# Nanobody variants against a Parcubacteria group endonuclease

The target is an endonuclease from the Parcubacteria group, possibly a single domain of it.

Target sequence: MAVIGGKATSPKAARGVSGIRKDIDDETCFYSRWEANIARVFNFERIAWVHQPQRFSLGSHTYTPDFFLPDRGVYVEVKNYWNAYSLERDTKFRALYPNIPLRVISKKEYMKLQSLYAKDIKNWEYINSDWPESV

Starting nanobody, numbered sequentially along the chain: QVQLVESGGGLVQAGGSLRLSCAASGFTVKGQFMAWYRQAPGKEREWVAAINWDDSKKKYADSVKGRFTISRDNAKNTVYLQMNSLKPEDTAVYYCYVVLVTPYWGQGTQVTVSA

Every structure and every effect on binding described here comes from calculation, not experiment.

## p.Gln32Lys

With p.Gln32Lys in CDR1, predicted binding is essentially unchanged. Gln32 hydrogen-bonds to target Gln54, which lysine only grazes. Elsewhere, binder Val99 gains a backbone hydrogen bond to Gln54, while binder Lys57 loses its hydrogen bonds to target His51. These shifts may offset each other, and the starting design remains the running best.

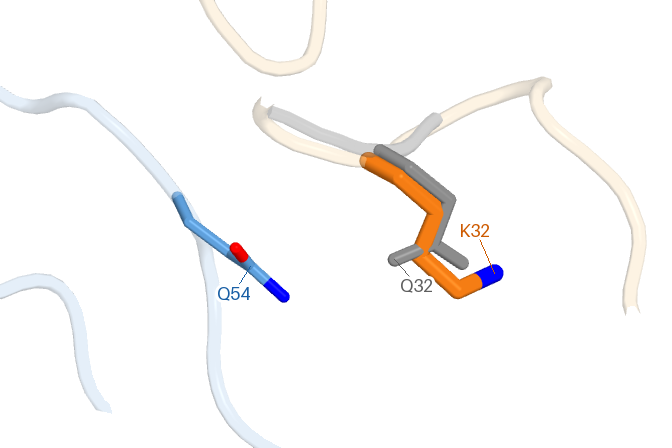
Position 32 near target Gln54 in p.Gln32Lys, with the old side chain gray, the new one orange and target residues blue. Dashes in these pictures mark polar contacts in a single prediction; the text follows the consensus of the predictions, so the two can differ.

## p.Tyr97Ile

The CDR3 change p.Tyr97Ile makes little predicted difference. The binder's tyrosine rests against target Phe68, whereas isoleucine finds no lasting partner. Binder Pro103 picks up target Ile100, and Lys57 loses its bond to the target's His51 backbone. The aromatic contact seems dispensable, but the change is not kept.

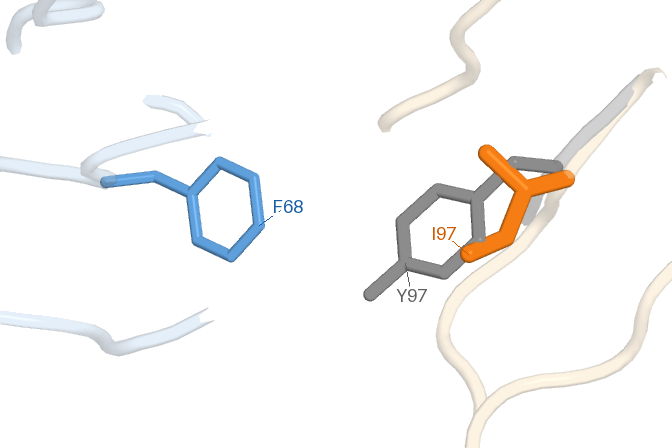
The p.Tyr97Ile change beside target Phe68.

## p.Phe33Lys

In CDR1, p.Phe33Lys brings a large predicted loss. Phe33 lies against target Val50, Pro53, Gln54 and Phe68, and with lysine the complex cannot be modelled reliably. A charged group is probably costly to bury on this mostly nonpolar patch.

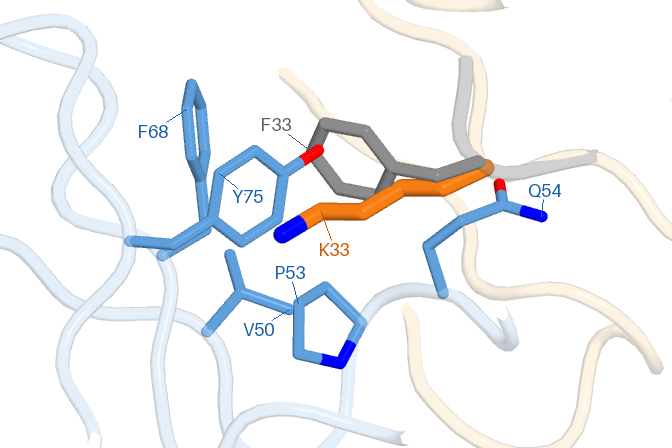
The p.Phe33Lys variant laid onto the earlier pose, with target Val50, Pro53, Gln54, Phe68 and Tyr75.

## p.Phe33Leu

The calculation favors p.Phe33Leu. Leucine covers the same target residues as phenylalanine, though the backbone hydrogen bond to Gln54 goes. Binder Asn52 gains a hydrogen bond to the backbone of target Gln52. A smaller hydrophobic side chain may let the neighboring CDR2 settle more snugly. This variant becomes the running best.

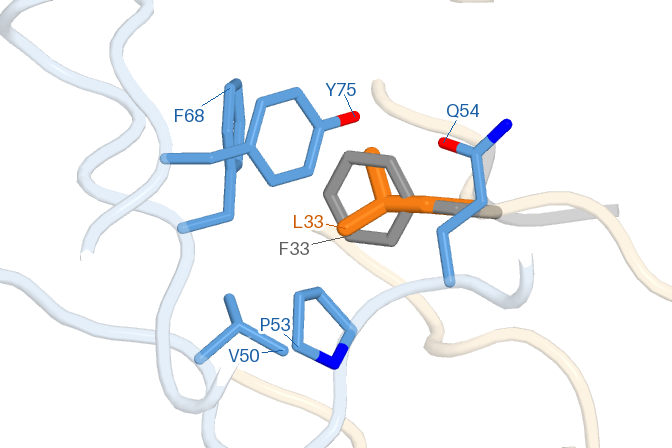
The p.Phe33Leu change among target Val50, Pro53, Gln54, Phe68 and Tyr75.

## p.Trp53Tyr

The CDR2 change p.Trp53Tyr leaves the modelled interaction about as strong as before. Both residues lie along target Gln54 and Arg55 and make a main-chain hydrogen bond with Pro53. Tyrosine also reaches Gln52 and hydrogen-bonds to Arg55, without evident benefit. Trp53 stays.

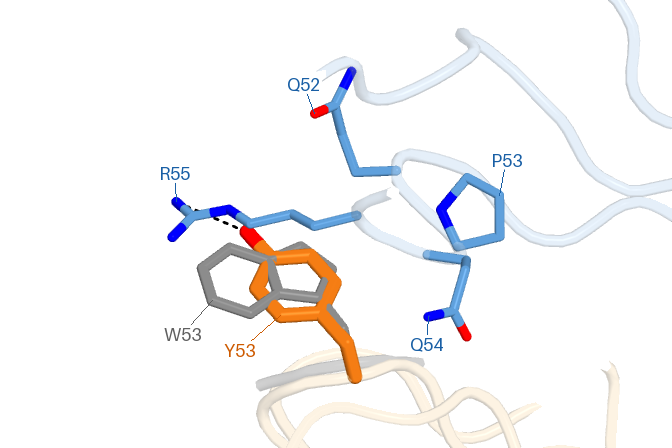
The p.Trp53Tyr change with target Gln52, Pro53, Gln54 and Arg55.

## p.Lys57Asn

With p.Lys57Asn in CDR2, the nanobody is predicted to bind better. Lysine leans on target Thr28 and His51 and hydrogen-bonds to the His51 backbone. Asparagine preserves the His51 contacts and forms a hydrogen bond to Thr28.

The neighbors adjust too. Binder Asn52 now bonds to the His51 backbone, and binder Lys59 exchanges its hydrogen bond to the target's Trp49 backbone for packing against that residue and a salt bridge with target Asp25. Binder Gln32 loses its bond to Gln54. The short amide plausibly suits this polar network better than a long, flexible lysine. Asn57 joins Leu33 in the running best.

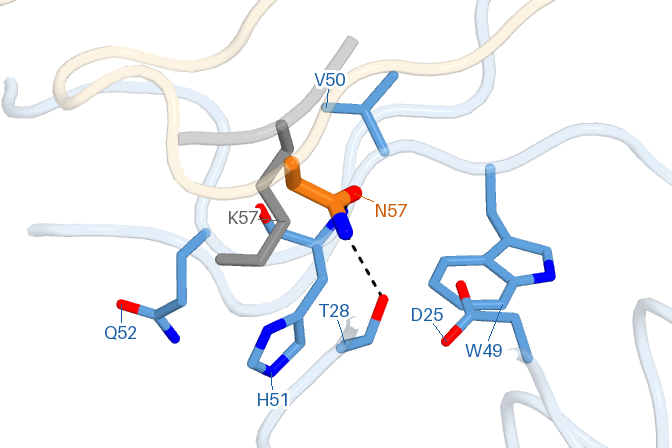
The p.Lys57Asn change with target Asp25, Thr28, Trp49, Val50, His51 and Gln52.

## p.Leu33Trp and p.Tyr97Trp

Together, p.Leu33Trp and p.Tyr97Trp are strongly disfavored by the calculation, and no dependable binding mode emerges. Both original binder residues touch target Phe68, so two bulky indoles may overcrowd that area. Neither change is tested alone, so the loss cannot be assigned to either one. Both are dropped.

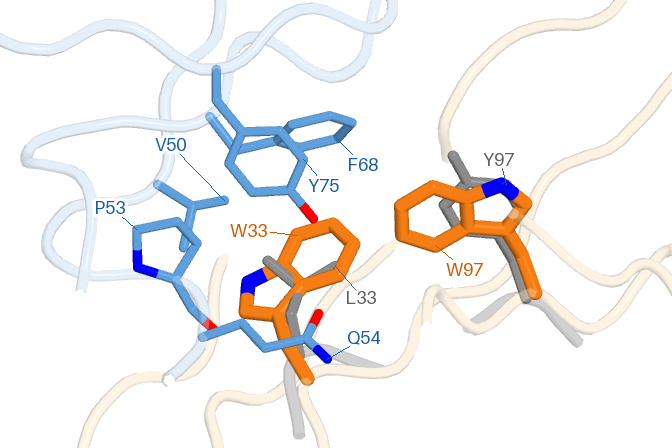
The p.Leu33Trp and p.Tyr97Trp changes with target Val50, Pro53, Gln54, Phe68 and Tyr75.

## p.Trp53Tyr alongside Asn57

In the running best carrying Asn57, p.Trp53Tyr is again neutral in the calculation. Tyrosine retains tryptophan's contacts with target Pro53, Gln54 and Arg55, including the main-chain bond, and adds Gln52. This time it makes no hydrogen bond to Arg55. Either ring appears adequate, and tryptophan is retained.

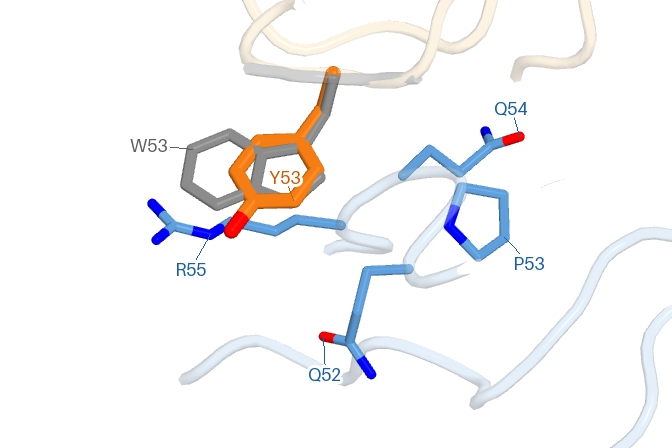
The p.Trp53Tyr change beside target Gln52, Pro53, Gln54 and Arg55.

## p.Val101Asn

In CDR3, p.Val101Asn yields no clear predicted gain or loss. Valine skims target Leu96, Tyr97 and Ile100, and asparagine is similarly loose against Tyr97, Asn99 and Ile100. Polarity probably matters little at such a peripheral position, and Val101 stays.

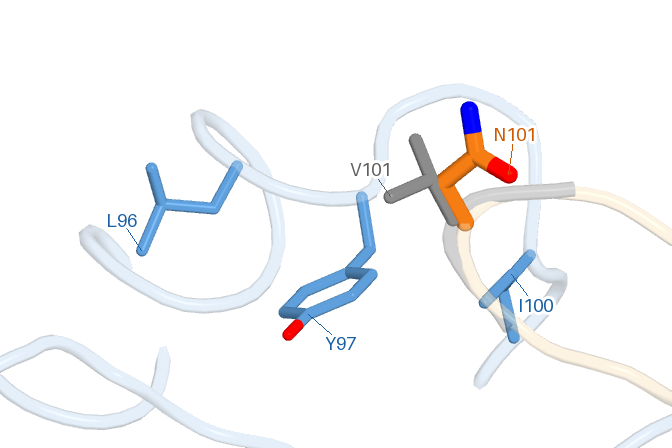
The p.Val101Asn change near target Leu96, Tyr97 and Ile100.

## p.Val101Tyr

Predicted binding also holds level with p.Val101Tyr. The larger ring replaces valine's glancing contacts with real packing against the target's Tyr97. An added contact at the rim need not improve a design, and this change is left behind.

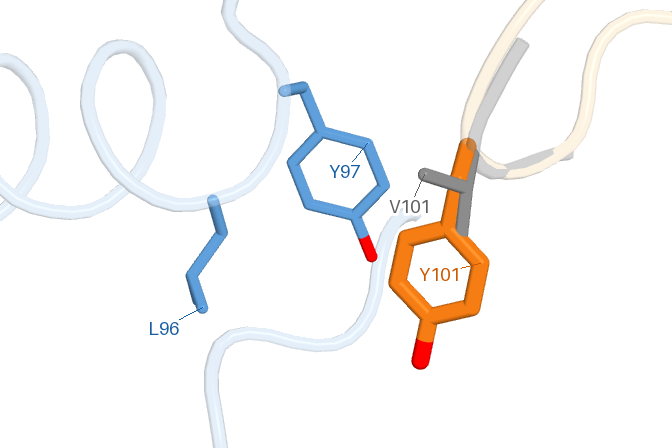
The p.Val101Tyr change near target Leu96 and Tyr97.

## p.Asn52Phe

The modelled interaction gets much weaker with p.Asn52Phe in CDR2. Asn52 hydrogen-bonds to the backbone of target His51 and Gln52 and sits against Pro53. With phenylalanine, the nanobody has no trustworthy placement. The ring cannot replace the amide's hydrogen bonds and is probably too large for the space, so Asn52 remains.

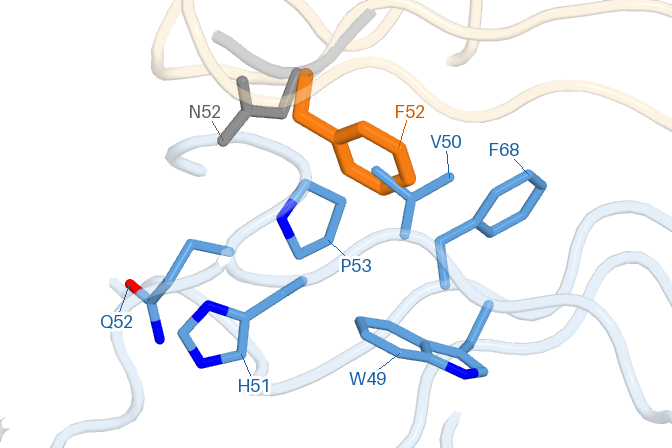
The p.Asn52Phe variant laid onto the earlier pose, with target Trp49, Val50, His51, Gln52, Pro53 and Phe68.

## p.Leu33Ile

The p.Leu33Ile variant is predicted to bind worse. Isoleucine meets target Val50, Pro53, Gln54 and Phe68 just as leucine does, although binder Asn57 stops packing against His51. The contacts explain little here, but branching close to the backbone may fit less well. Leu33 is kept.

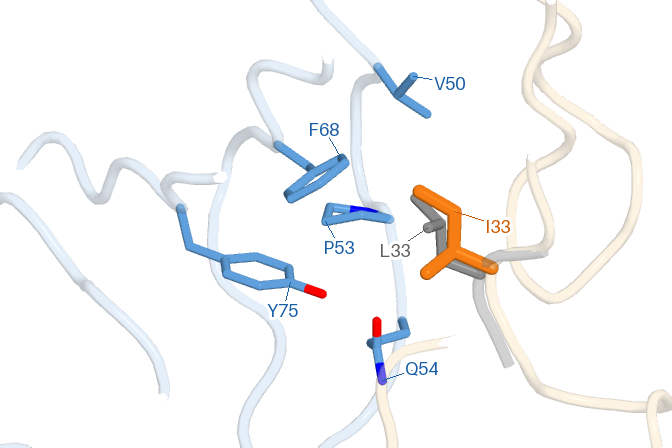
The p.Leu33Ile change among target Val50, Pro53, Gln54, Phe68 and Tyr75.

## p.Leu100Ile

The same swap in CDR3, p.Leu100Ile, has no appreciable predicted effect. Either side chain only brushes the target's Phe56, Tyr97 and Ile100, so branching presumably has little to disturb. The running best is unchanged.

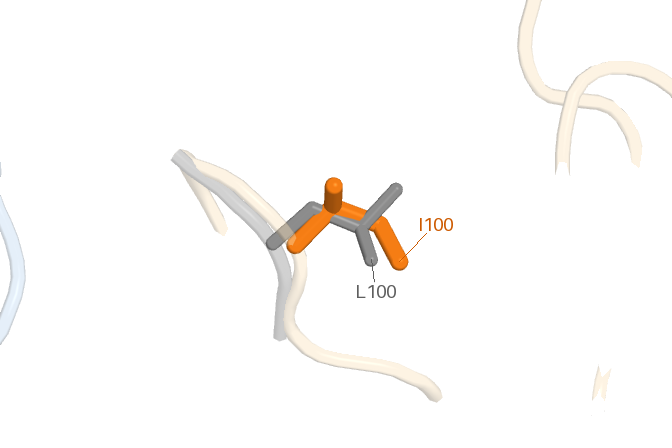
The p.Leu100Ile change, with no target residue close enough to be drawn.

## p.Gly31Asn and p.Gln32Tyr

Combining p.Gly31Asn and p.Gln32Tyr in CDR1 gives a predicted gain. Gly31 only grazes target Gln54 and Arg55, whereas Asn31 forms a main-chain hydrogen bond with Arg55. Position 32 remains lightly engaged, with glutamine near Gln54 and tyrosine near Pro53, Gln54 and Arg55. Binder Leu33 gives up packing against Gln54 and gains a main-chain bond with Pro53.

Since the new bonds join backbone to backbone, the pair may work by shaping CDR1 to match the target loop. Their separate contributions are unresolved, and both enter the running best.

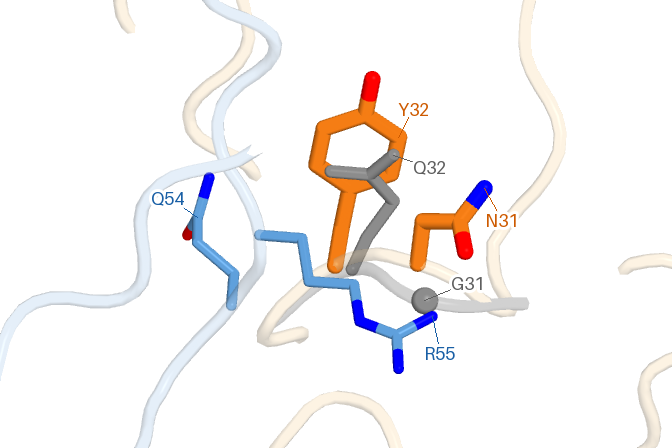
The p.Gly31Asn and p.Gln32Tyr changes beside target Gln54 and Arg55.

## p.Tyr32Phe

Predicted binding is about the same with p.Tyr32Phe. Phenylalanine keeps tyrosine's faint contacts with target Pro53, Gln54 and Arg55, suggesting that the hydroxyl contributes little. Tyr32 stays.

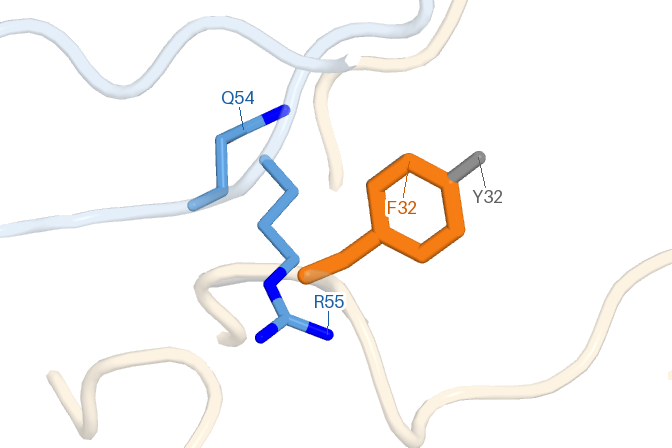
The p.Tyr32Phe change beside target Gln54 and Arg55.

## p.Tyr32Ile

The p.Tyr32Ile change is disfavored by the calculation. Isoleucine presses against target Gln54 more firmly than tyrosine does, and binder Leu33 regains its packing there too. These added contacts do not account for the loss, which may instead reflect a role for the ring in supporting the loop. The change is discarded.

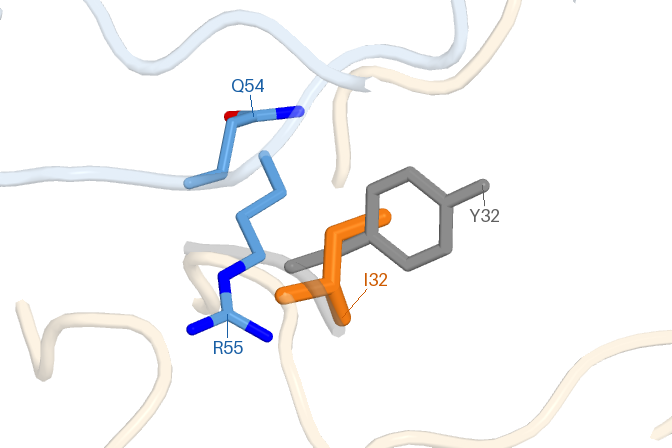
The p.Tyr32Ile change beside target Gln54 and Arg55.

## p.Tyr32Lys

With p.Tyr32Lys, predicted binding is weaker. Lysine skims target Pro53 and Gln54 but loses tyrosine's light touch on Arg55. Binder Leu33 trades its main-chain bond with Pro53 for a backbone hydrogen bond and packing at Gln54, and binder Val99 loses contact with target Tyr75.

Lysine is a neutral replacement for the original glutamine but falls short of tyrosine here, consistent with an aromatic ring helping to position CDR1. Tyr32 is retained.

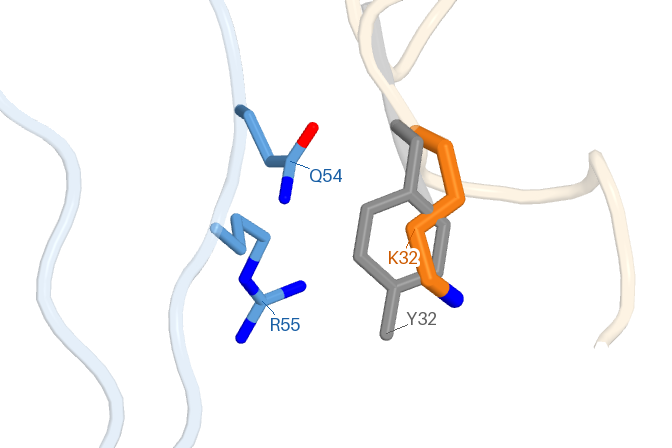
The p.Tyr32Lys change beside target Gln54 and Arg55.

## The resulting design

The best design overall carries p.Gly31Asn, p.Gln32Tyr, p.Phe33Leu and p.Lys57Asn. It is predicted to bind far better than the starting nanobody, and its interface is modelled with confidence.

Final sequence: QVQLVESGGGLVQAGGSLRLSCAASGFTVKNYLMAWYRQAPGKEREWVAAINWDDSNKKYADSVKGRFTISRDNAKNTVYLQMNSLKPEDTAVYYCYVVLVTPYWGQGTQVTVSA

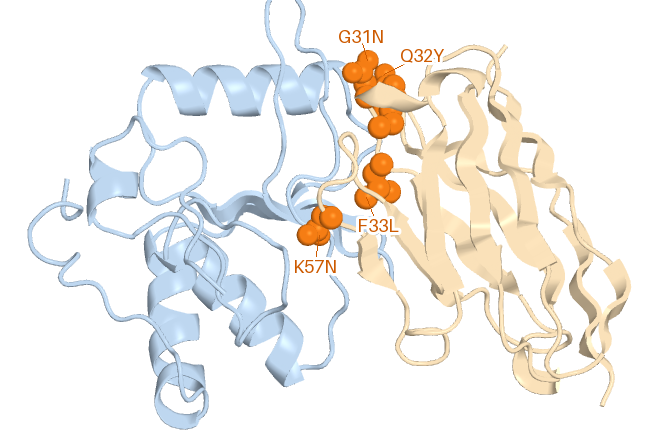
The final complex, with the target pale blue, the binder pale orange and side chains that differ from the start as orange spheres.

## What this target wants from a binder

The predictions favor a binder that follows the target loop from Trp49 to Arg55 and hydrogen-bonds to its backbone. Binder residues 31, 33 and 53 do this through their own main chains. Short amides suit positions 52 and 57, with Asn57 also reaching target Thr28 and helping a network that includes binder Lys59's salt bridge to target Asp25.

Leucine is the preferred residue tried at binder position 33, against target Val50, Pro53 and Phe68. Alongside Asn31, position 32 favors tyrosine or phenylalanine, while position 53 accepts tryptophan or tyrosine. Binder Tyr37 and Trp47 contact target Pro70, and binder Val99 meets target Gln54, Tyr75 and Ile100, but none of these binder residues is varied. Binder positions 97, 100 and 101 tolerate the single changes tried without improving.

The calculations argue most strongly against lysine at binder position 33, phenylalanine at 52, and paired tryptophans at 33 and 97. They also disfavor isoleucine at 33, and isoleucine or lysine in place of the aromatic ring at 32.